The target is HypB, a bacterial hydrogenase nickel incorporation protein.

Target sequence: MCESCGCGERSLRVEVAREILSRNKEVAERNRAWFQRLGVKAVNLVGSPGAGKTTLIEATARALSGRRLAVIEGDPETRRDAERLESLGIPVAAVTTGGVCHLDAAMVHRAFHELAGPPPEILFIENVGNLLCPADFDLGEELSVVVLSVTEGEDKPEKYPQAFRRARALVLTKLDLLPYVDFDPEKVAERARRINPEIEIFRVSARTGEGLEEWVKFLLE

Starting binder: MSEKIMKMFKEVGKKLQKKLENAESDEEYEEIIADMIILNGLYRYAEEGGNEEIIEEMLEEMLQ

Computed backbone of the complex, before any changes:
Amino acid sequence: MCESCGCGERSLRVEVAREILSRNKEVAERNRAWFQRLGVKAVNLVGSPGAGKTTLIEATARALSGRRLAVIEGDPETRRDAERLESLGIPVAAVTTGGVCHLDAAMVHRAFHELAGPPPEILFIENVGNLLCPADFDLGEELSVVVLSVTEGEDKPEKYPQAFRRARALVLTKLDLLPYVDFDPEKVAERARRINPEIEIFRVSARTGEGLEEWVKFLLE
Amino acid sequence: MSEKIMKMFKEVGKKLQKKLENAESDEEYEEIIADMIILNGLYRYAEEGGNEEIIEEMLEEMLQ
Repeated sequence: MCESCGCGERSLRVEVAREILSRNKEVAERNRAWFQRLGVKAVNLVGSPGAGKTTLIEATARALSGRRLAVIEGDPETRRDAERLESLGIPVAAVTTGGVCHLDAAMVHRAFHELAGPPPEILFIENVGNLLCPADFDLGEELSVVVLSVTEGEDKPEKYPQAFRRARALVLTKLDLLPYVDFDPEKVAERARRINPEIEIFRVSARTGEGLEEWVKFLLE
Repeated sequence: MSEKIMKMFKEVGKKLQKKLENAESDEEYEEIIADMIILNGLYRYAEEGGNEEIIEEMLEEMLQ
């Protein structure tokens, strides 16, 4: 008799996946303790490649002049984004994942210790660029933030609820493009809050600077 | 980790992402999500010096 495993192949896959996430959680808790000891605020940014994550980091760094920032980049296609950030004095460590859909805690641990210079005050983890992954991989971050461009669909919260459920904030980017797209920020905000009533929502244009002050104030708390 | 194994990880990842985008049922969606998590775990095993024959076999199976 096999009462604990009487579910067949699908249940076994789910059970294996849960074990993998549990092992990752152990590393994530060590990361969290380490970041706390060093005074590092780790912020996980999730969103598609076109969502504007790197541009948001760049705009944020300019607004936080004088603070130490660092970036871990998941699966960068080129050195161009890293070079832009480095020109602002921001150390960058790259992670190559081999095509997995989300960074794991061990990747973050290794990349953090590869960063040049003293520990940052704020560590941005630019996660690999999609919302499709279940976002169950804890990295040890203090904040998880969904980054979504107004050029994307309004149905993203309902389509990818795991990412929104875990997020402390949603940043809607490229706000200056609103006149040219069929996108209602209030509708997206309502959908996001239905999934996560405590989610903070920021509407930002890195190009014009709109909304950056509120976003930066949130990061500093 | 060999170049062959790295290429296989990328191929499996692409396949799973495409399958997820095209999932038509909650059951199919959940299976694909579990496979994506398993791929992460296999990648972790490979980075920690896992048996490359086992890794290759599992990746080949996921490509089918």

Every structure and outcome here is computed, with the effect of each replacement inferred from a predicted complex rather than measured.

## N40Q

The binder's N40 rests against the target's V100 and F137 and hydrogen-bonds to the backbone of H102. Which binds more strongly, the N40Q mutant or the starting design?

Neither; they look equivalent in the prediction. Glutamine keeps the same contacts, suggesting there is room for a slightly longer amide. The starting design remains the best design so far.

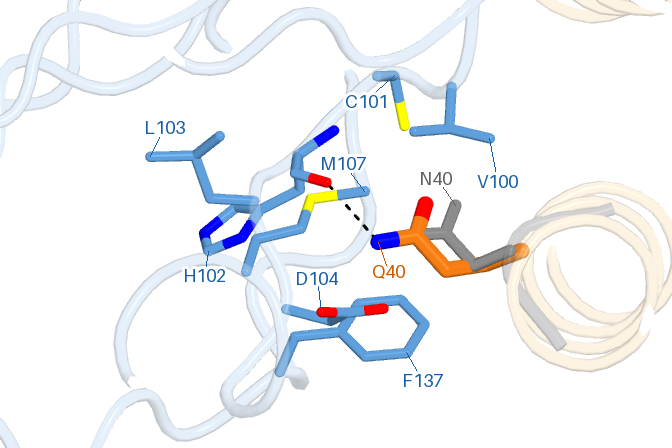
N40Q near the target's V100, H102 and F137, with the old side chain gray, the new one orange and target residues blue. Throughout, dashed lines are the polar contacts of just the one model drawn; the discussion ignores those that don't recur across predictions.

## L20R, E21K and I33T

The binder's L20 and E21 both touch the target's L132, while I33 meets P134. What is the net effect of making all three replacements?

A predicted loss in binding. R20 still reaches L132 and hydrogen-bonds to its backbone, but T33 has no steady contact, and K21 sits near the target's K159. Charge repulsion and lost nonpolar packing could both contribute.

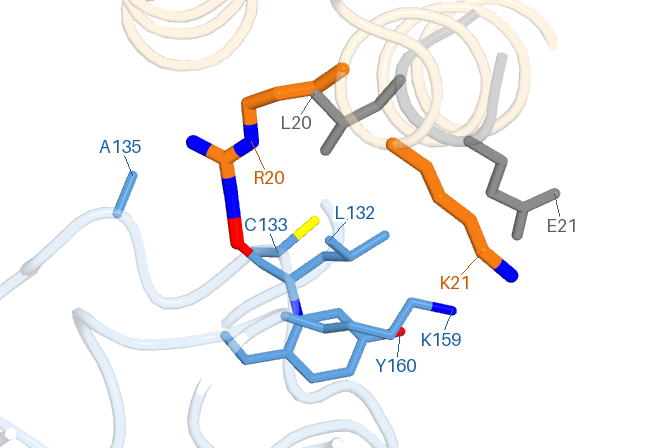
L20R and E21K near the target's L132 and K159.

## D35E, I37A and G41A

The binder's D35 forms a salt bridge with the target's R13. I37 nestles among the target's A17, I20, L21 and F137, and G41 grazes I20. How would these replacements change the interaction?

They are predicted to weaken it greatly, leaving no reliable binding arrangement. Alanine at 37 probably underfills that hydrophobic patch, though the other replacements may share the blame.

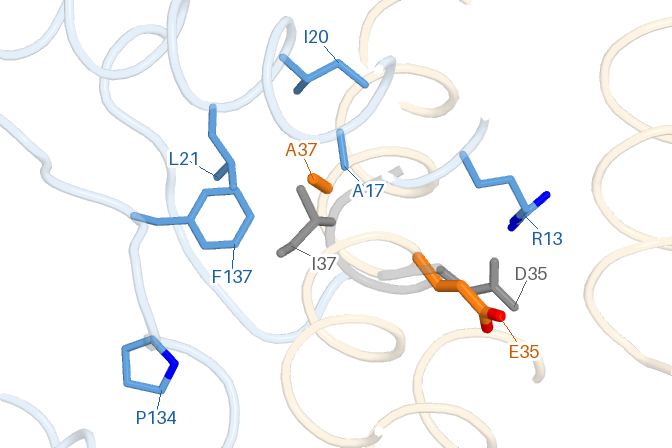
I37A and D35E near the target's R13, A17, I20, L21 and F137.

## M36H, I37T and E47K

Beside I37, the binder's M36 lies against the target's C101, while E47 only brushes R110. If we introduce these replacements, does binding go down?

Yes, predicted binding drops sharply, and the binder's placement becomes uncertain. Two nonpolar contact residues turn more polar at once, a plausible cause that this mutant cannot separate from the charge reversal at 47.

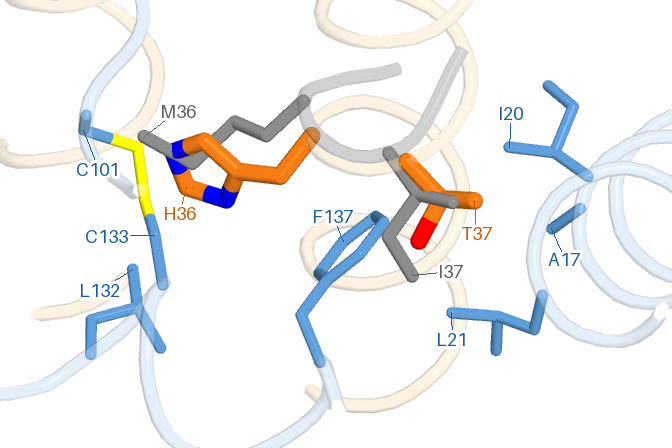
I37T and M36H near the target's I20, L21, C101 and F137.

## F9Y

The binder's F9, on the first helix, makes only glancing contact with the target's G98. Does F9Y damage binding?

It does; modelled binding suffers. Tyrosine grazes G98 and G99, which hardly explains the loss. This position may simply prefer a nonpolar side chain.

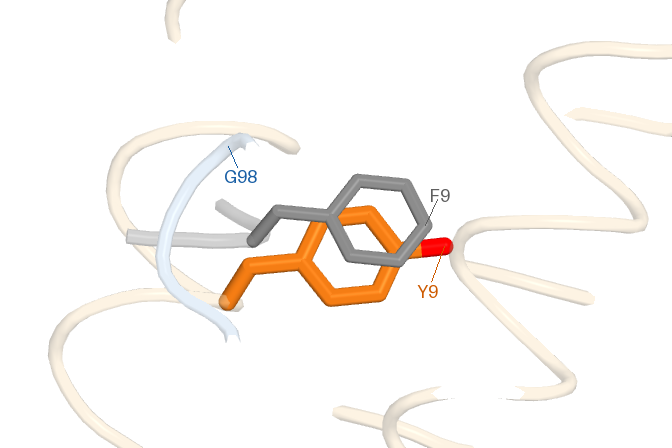
F9Y beside the target's G98.

## I37F

This mutant changes only the binder's I37, which touches the target's A17, I20, L21 and F137. Does phenylalanine or isoleucine give stronger binding?

Isoleucine, by a wide predicted margin; the mutant has no dependable docking position. Phenylalanine is hydrophobic too, so the patch probably demands a particular size and shape. That also fits the losses in the mutants carrying alanine or threonine here.

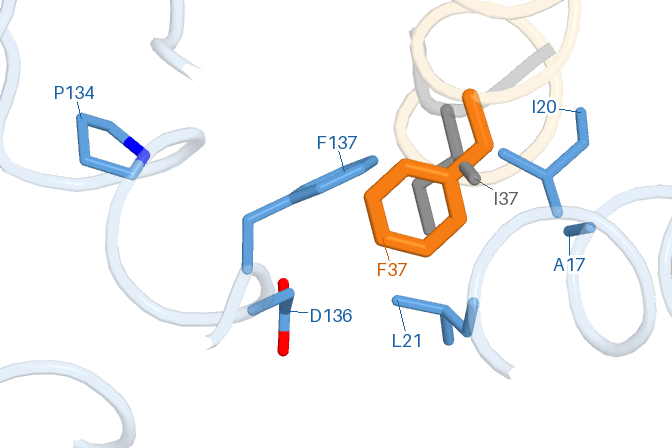
I37F among the target's A17, I20, L21 and F137.

## A34H, L39N and Y43L

The binder's A34 lightly touches the target's R13, V14 and A17, and L39 contacts V100. Y43 lies against T97, V100 and M107 and hydrogen-bonds to the backbone of T96. What do these replacements do overall?

They bring a large predicted loss, with no convincing complex. Losing tyrosine's broad ring and hydroxyl could be costly, but none of the three replacements is tested alone.

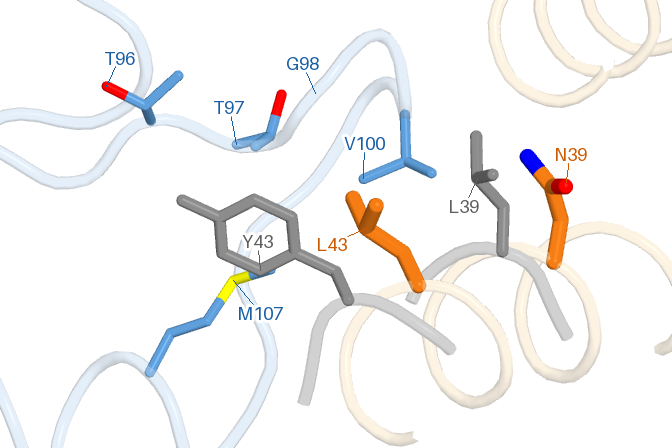
Y43L and L39N near the target's T96, T97, V100 and M107.

## N40H

How would histidine change the interaction at the binder's N40, whose amide sits by the target's V100, H102 and F137?

It is expected to weaken it. H40 gains a hydrogen bond to the target's D104 but gives up the H102 backbone bond and the V100 contact. The binder's K10 also loses the target's G98. Since glutamine is tolerated, an amide seems to fit better than a rigid ring.

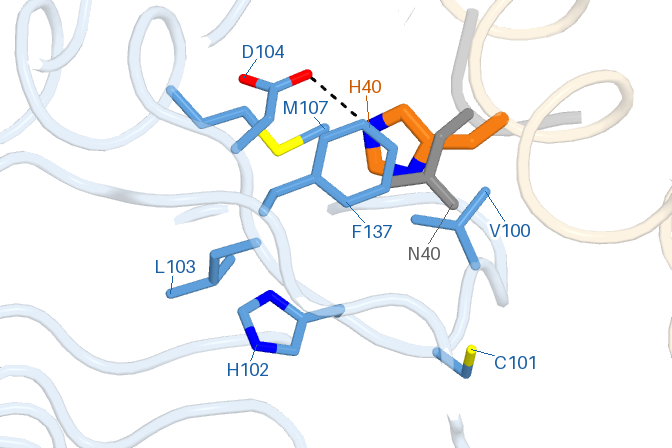
N40H near the target's V100, H102, D104 and F137.

## G13N, E21L and N51D

The binder's G13 scarcely reaches the target's G99, E21 touches L132, and N51 sits in a loop with no steady target contact. Does binding fall with these replacements?

No, predicted binding rises, and this mutant becomes the best design so far. N13 settles against G99 and V100, L21 keeps the L132 contact, and the binder's Q17 now meets C101. D51 makes no lasting contact. Filling the space beside glycine and pairing leucine with leucine may both help, but the credit cannot be divided.

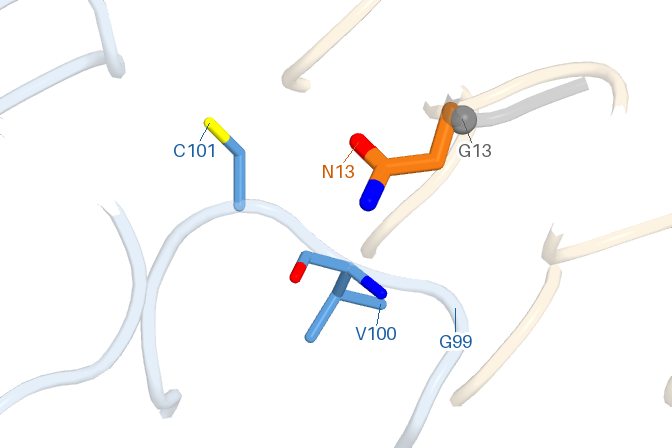
G13N beside the target's G99, V100 and C101.

## A34I

In the updated design, the binder's A34 sits against the target's R13 and V14. Does A34I harm binding?

It doesn't; predicted binding improves greatly, and I34 is carried forward. Isoleucine contacts R13, and the backbone of the binder's E31 gains a hydrogen bond to that arginine. The larger side chain may help hold R13 in place. Still, the binder's I38 loses the target's V16 and I20, so the contacts only partly explain the gain.

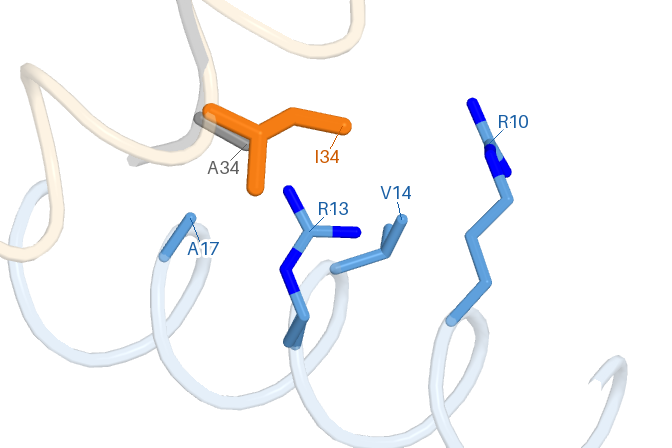
A34I near the target's R10, R13, V14 and A17.

## N13Q

The binder's N13 now touches the target's G99 and V100 and hydrogen-bonds to the V100 backbone. Which binds more strongly, N13Q or the best design so far?

The best design so far, by a large computed margin. Q13 reaches G99 and C101 but loses V100 and the hydrogen bond, while the binder's Q17 shifts from C101 to L132. One extra methylene apparently carries the amide past its partner.

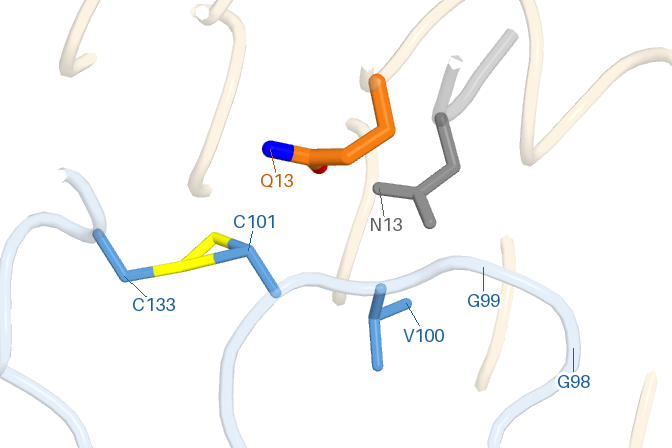
N13Q beside the target's G99, V100 and C101.

## F9E

The binder's F9 now just skims the target's G99. What is the net effect of F9E?

A loss in modelled binding. Glutamate makes no steady target contact. With tyrosine also unfavorable, phenylalanine may matter for the binder's own packing, though the interface contacts cannot show this.

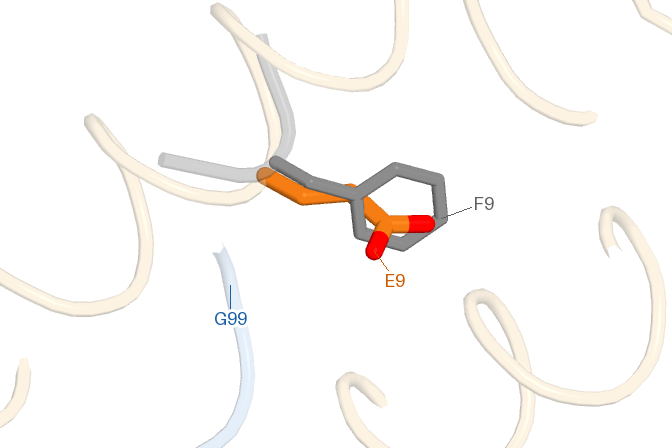
F9E beside the target's G99.

## E31D

The binder's E31 forms salt bridges with the target's R10 and R13, and its backbone hydrogen-bonds to R13. How would E31D change the interaction?

Probably very little, according to the prediction, so E31 stays. Aspartate keeps the R10 bridge and the backbone bond, suggesting that the bridge to R13 is dispensable here.

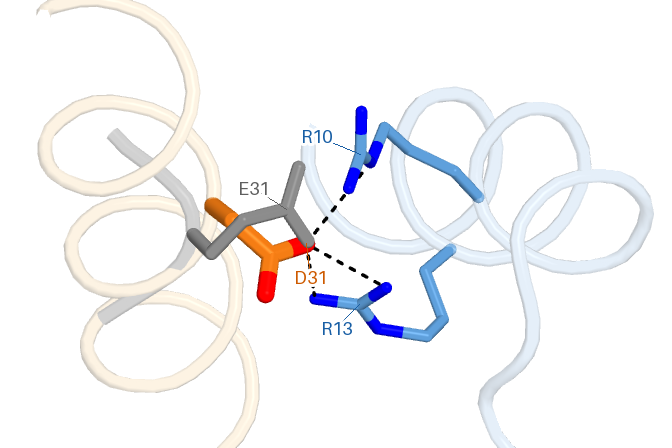
E31D near the target's R10 and R13.

## L20K

The binder's L20 leans on the target's L132. Does binding go down with L20K alone?

Yes, it drops steeply in the prediction. Lysine still touches L132 and adds a hydrogen bond to its backbone, but the binder's Q17 loses C101. As in the mutant carrying arginine here, the new bond seems a poor trade for leucine's nonpolar surface.

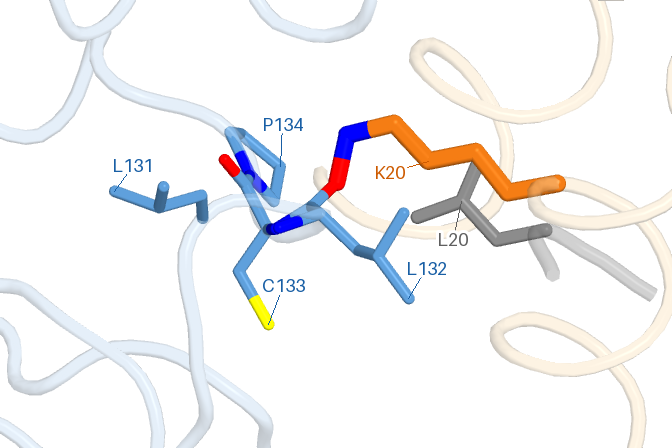
L20K near the target's L132, C133 and P134.

## L21W, I34A and R44K

The binder's L21 contacts the target's L132, and I34 contacts R13. R44 forms a salt bridge with D104 and touches A106. Do these replacements damage binding?

They do; predicted binding suffers badly, and no trustworthy arrangement emerges. Returning to alanine at 34 undoes a large gain, though bulky tryptophan and the shorter lysine may add to the loss.

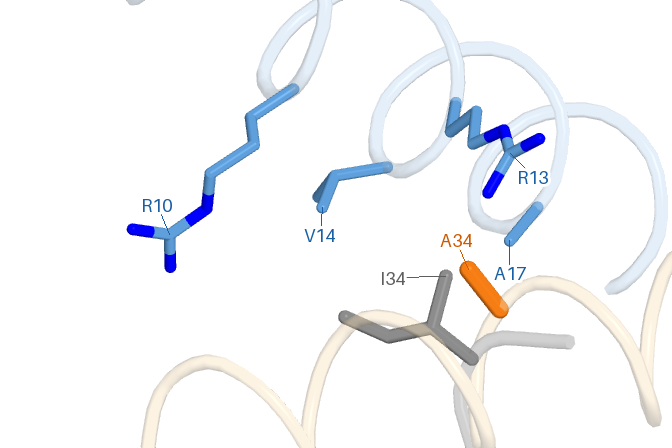
I34A near the target's R10, R13, V14 and A17.

## What HypB wants from a binder

The best design overall carries G13N, E21L, N51D and A34I, and is predicted to bind far better than the start.

Final binder: MSEKIMKMFKEVNKKLQKKLLNAESDEEYEEIIIDMIILNGLYRYAEEGGDEEIIEEMLEEMLQ

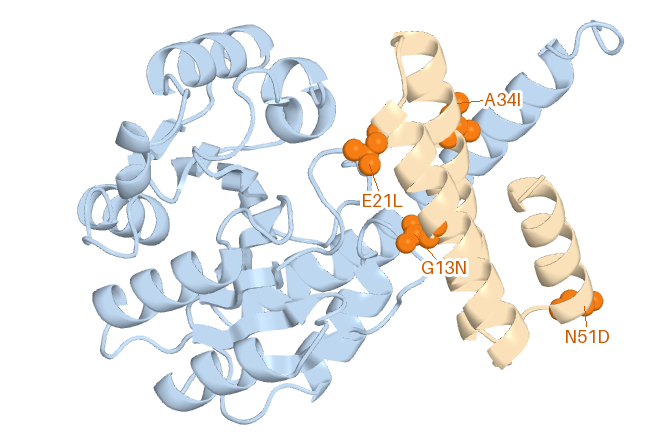
The final complex, with HypB pale blue, the binder pale orange and side chains that differ from the start as orange spheres.

On the binder's second helix, the predictions favor isoleucine at 37 for the target's hydrophobic patch around I20 and F137, and isoleucine at 34 against R13. They accept either acid at 31 and either amide at 40. D35 and R44 supply salt bridges, and I33, M36 and Y43 add packing, although these five were only changed in combination.

On the first helix, the predictions favor asparagine at 13 for the target's V100 backbone, phenylalanine at 9 and leucine at 20 against L132, with weaker evidence for leucine at 21. They disfavor an aromatic ring at 37, histidine at 40, a longer amide at 13, polar replacements at 9 and positive charge at 20.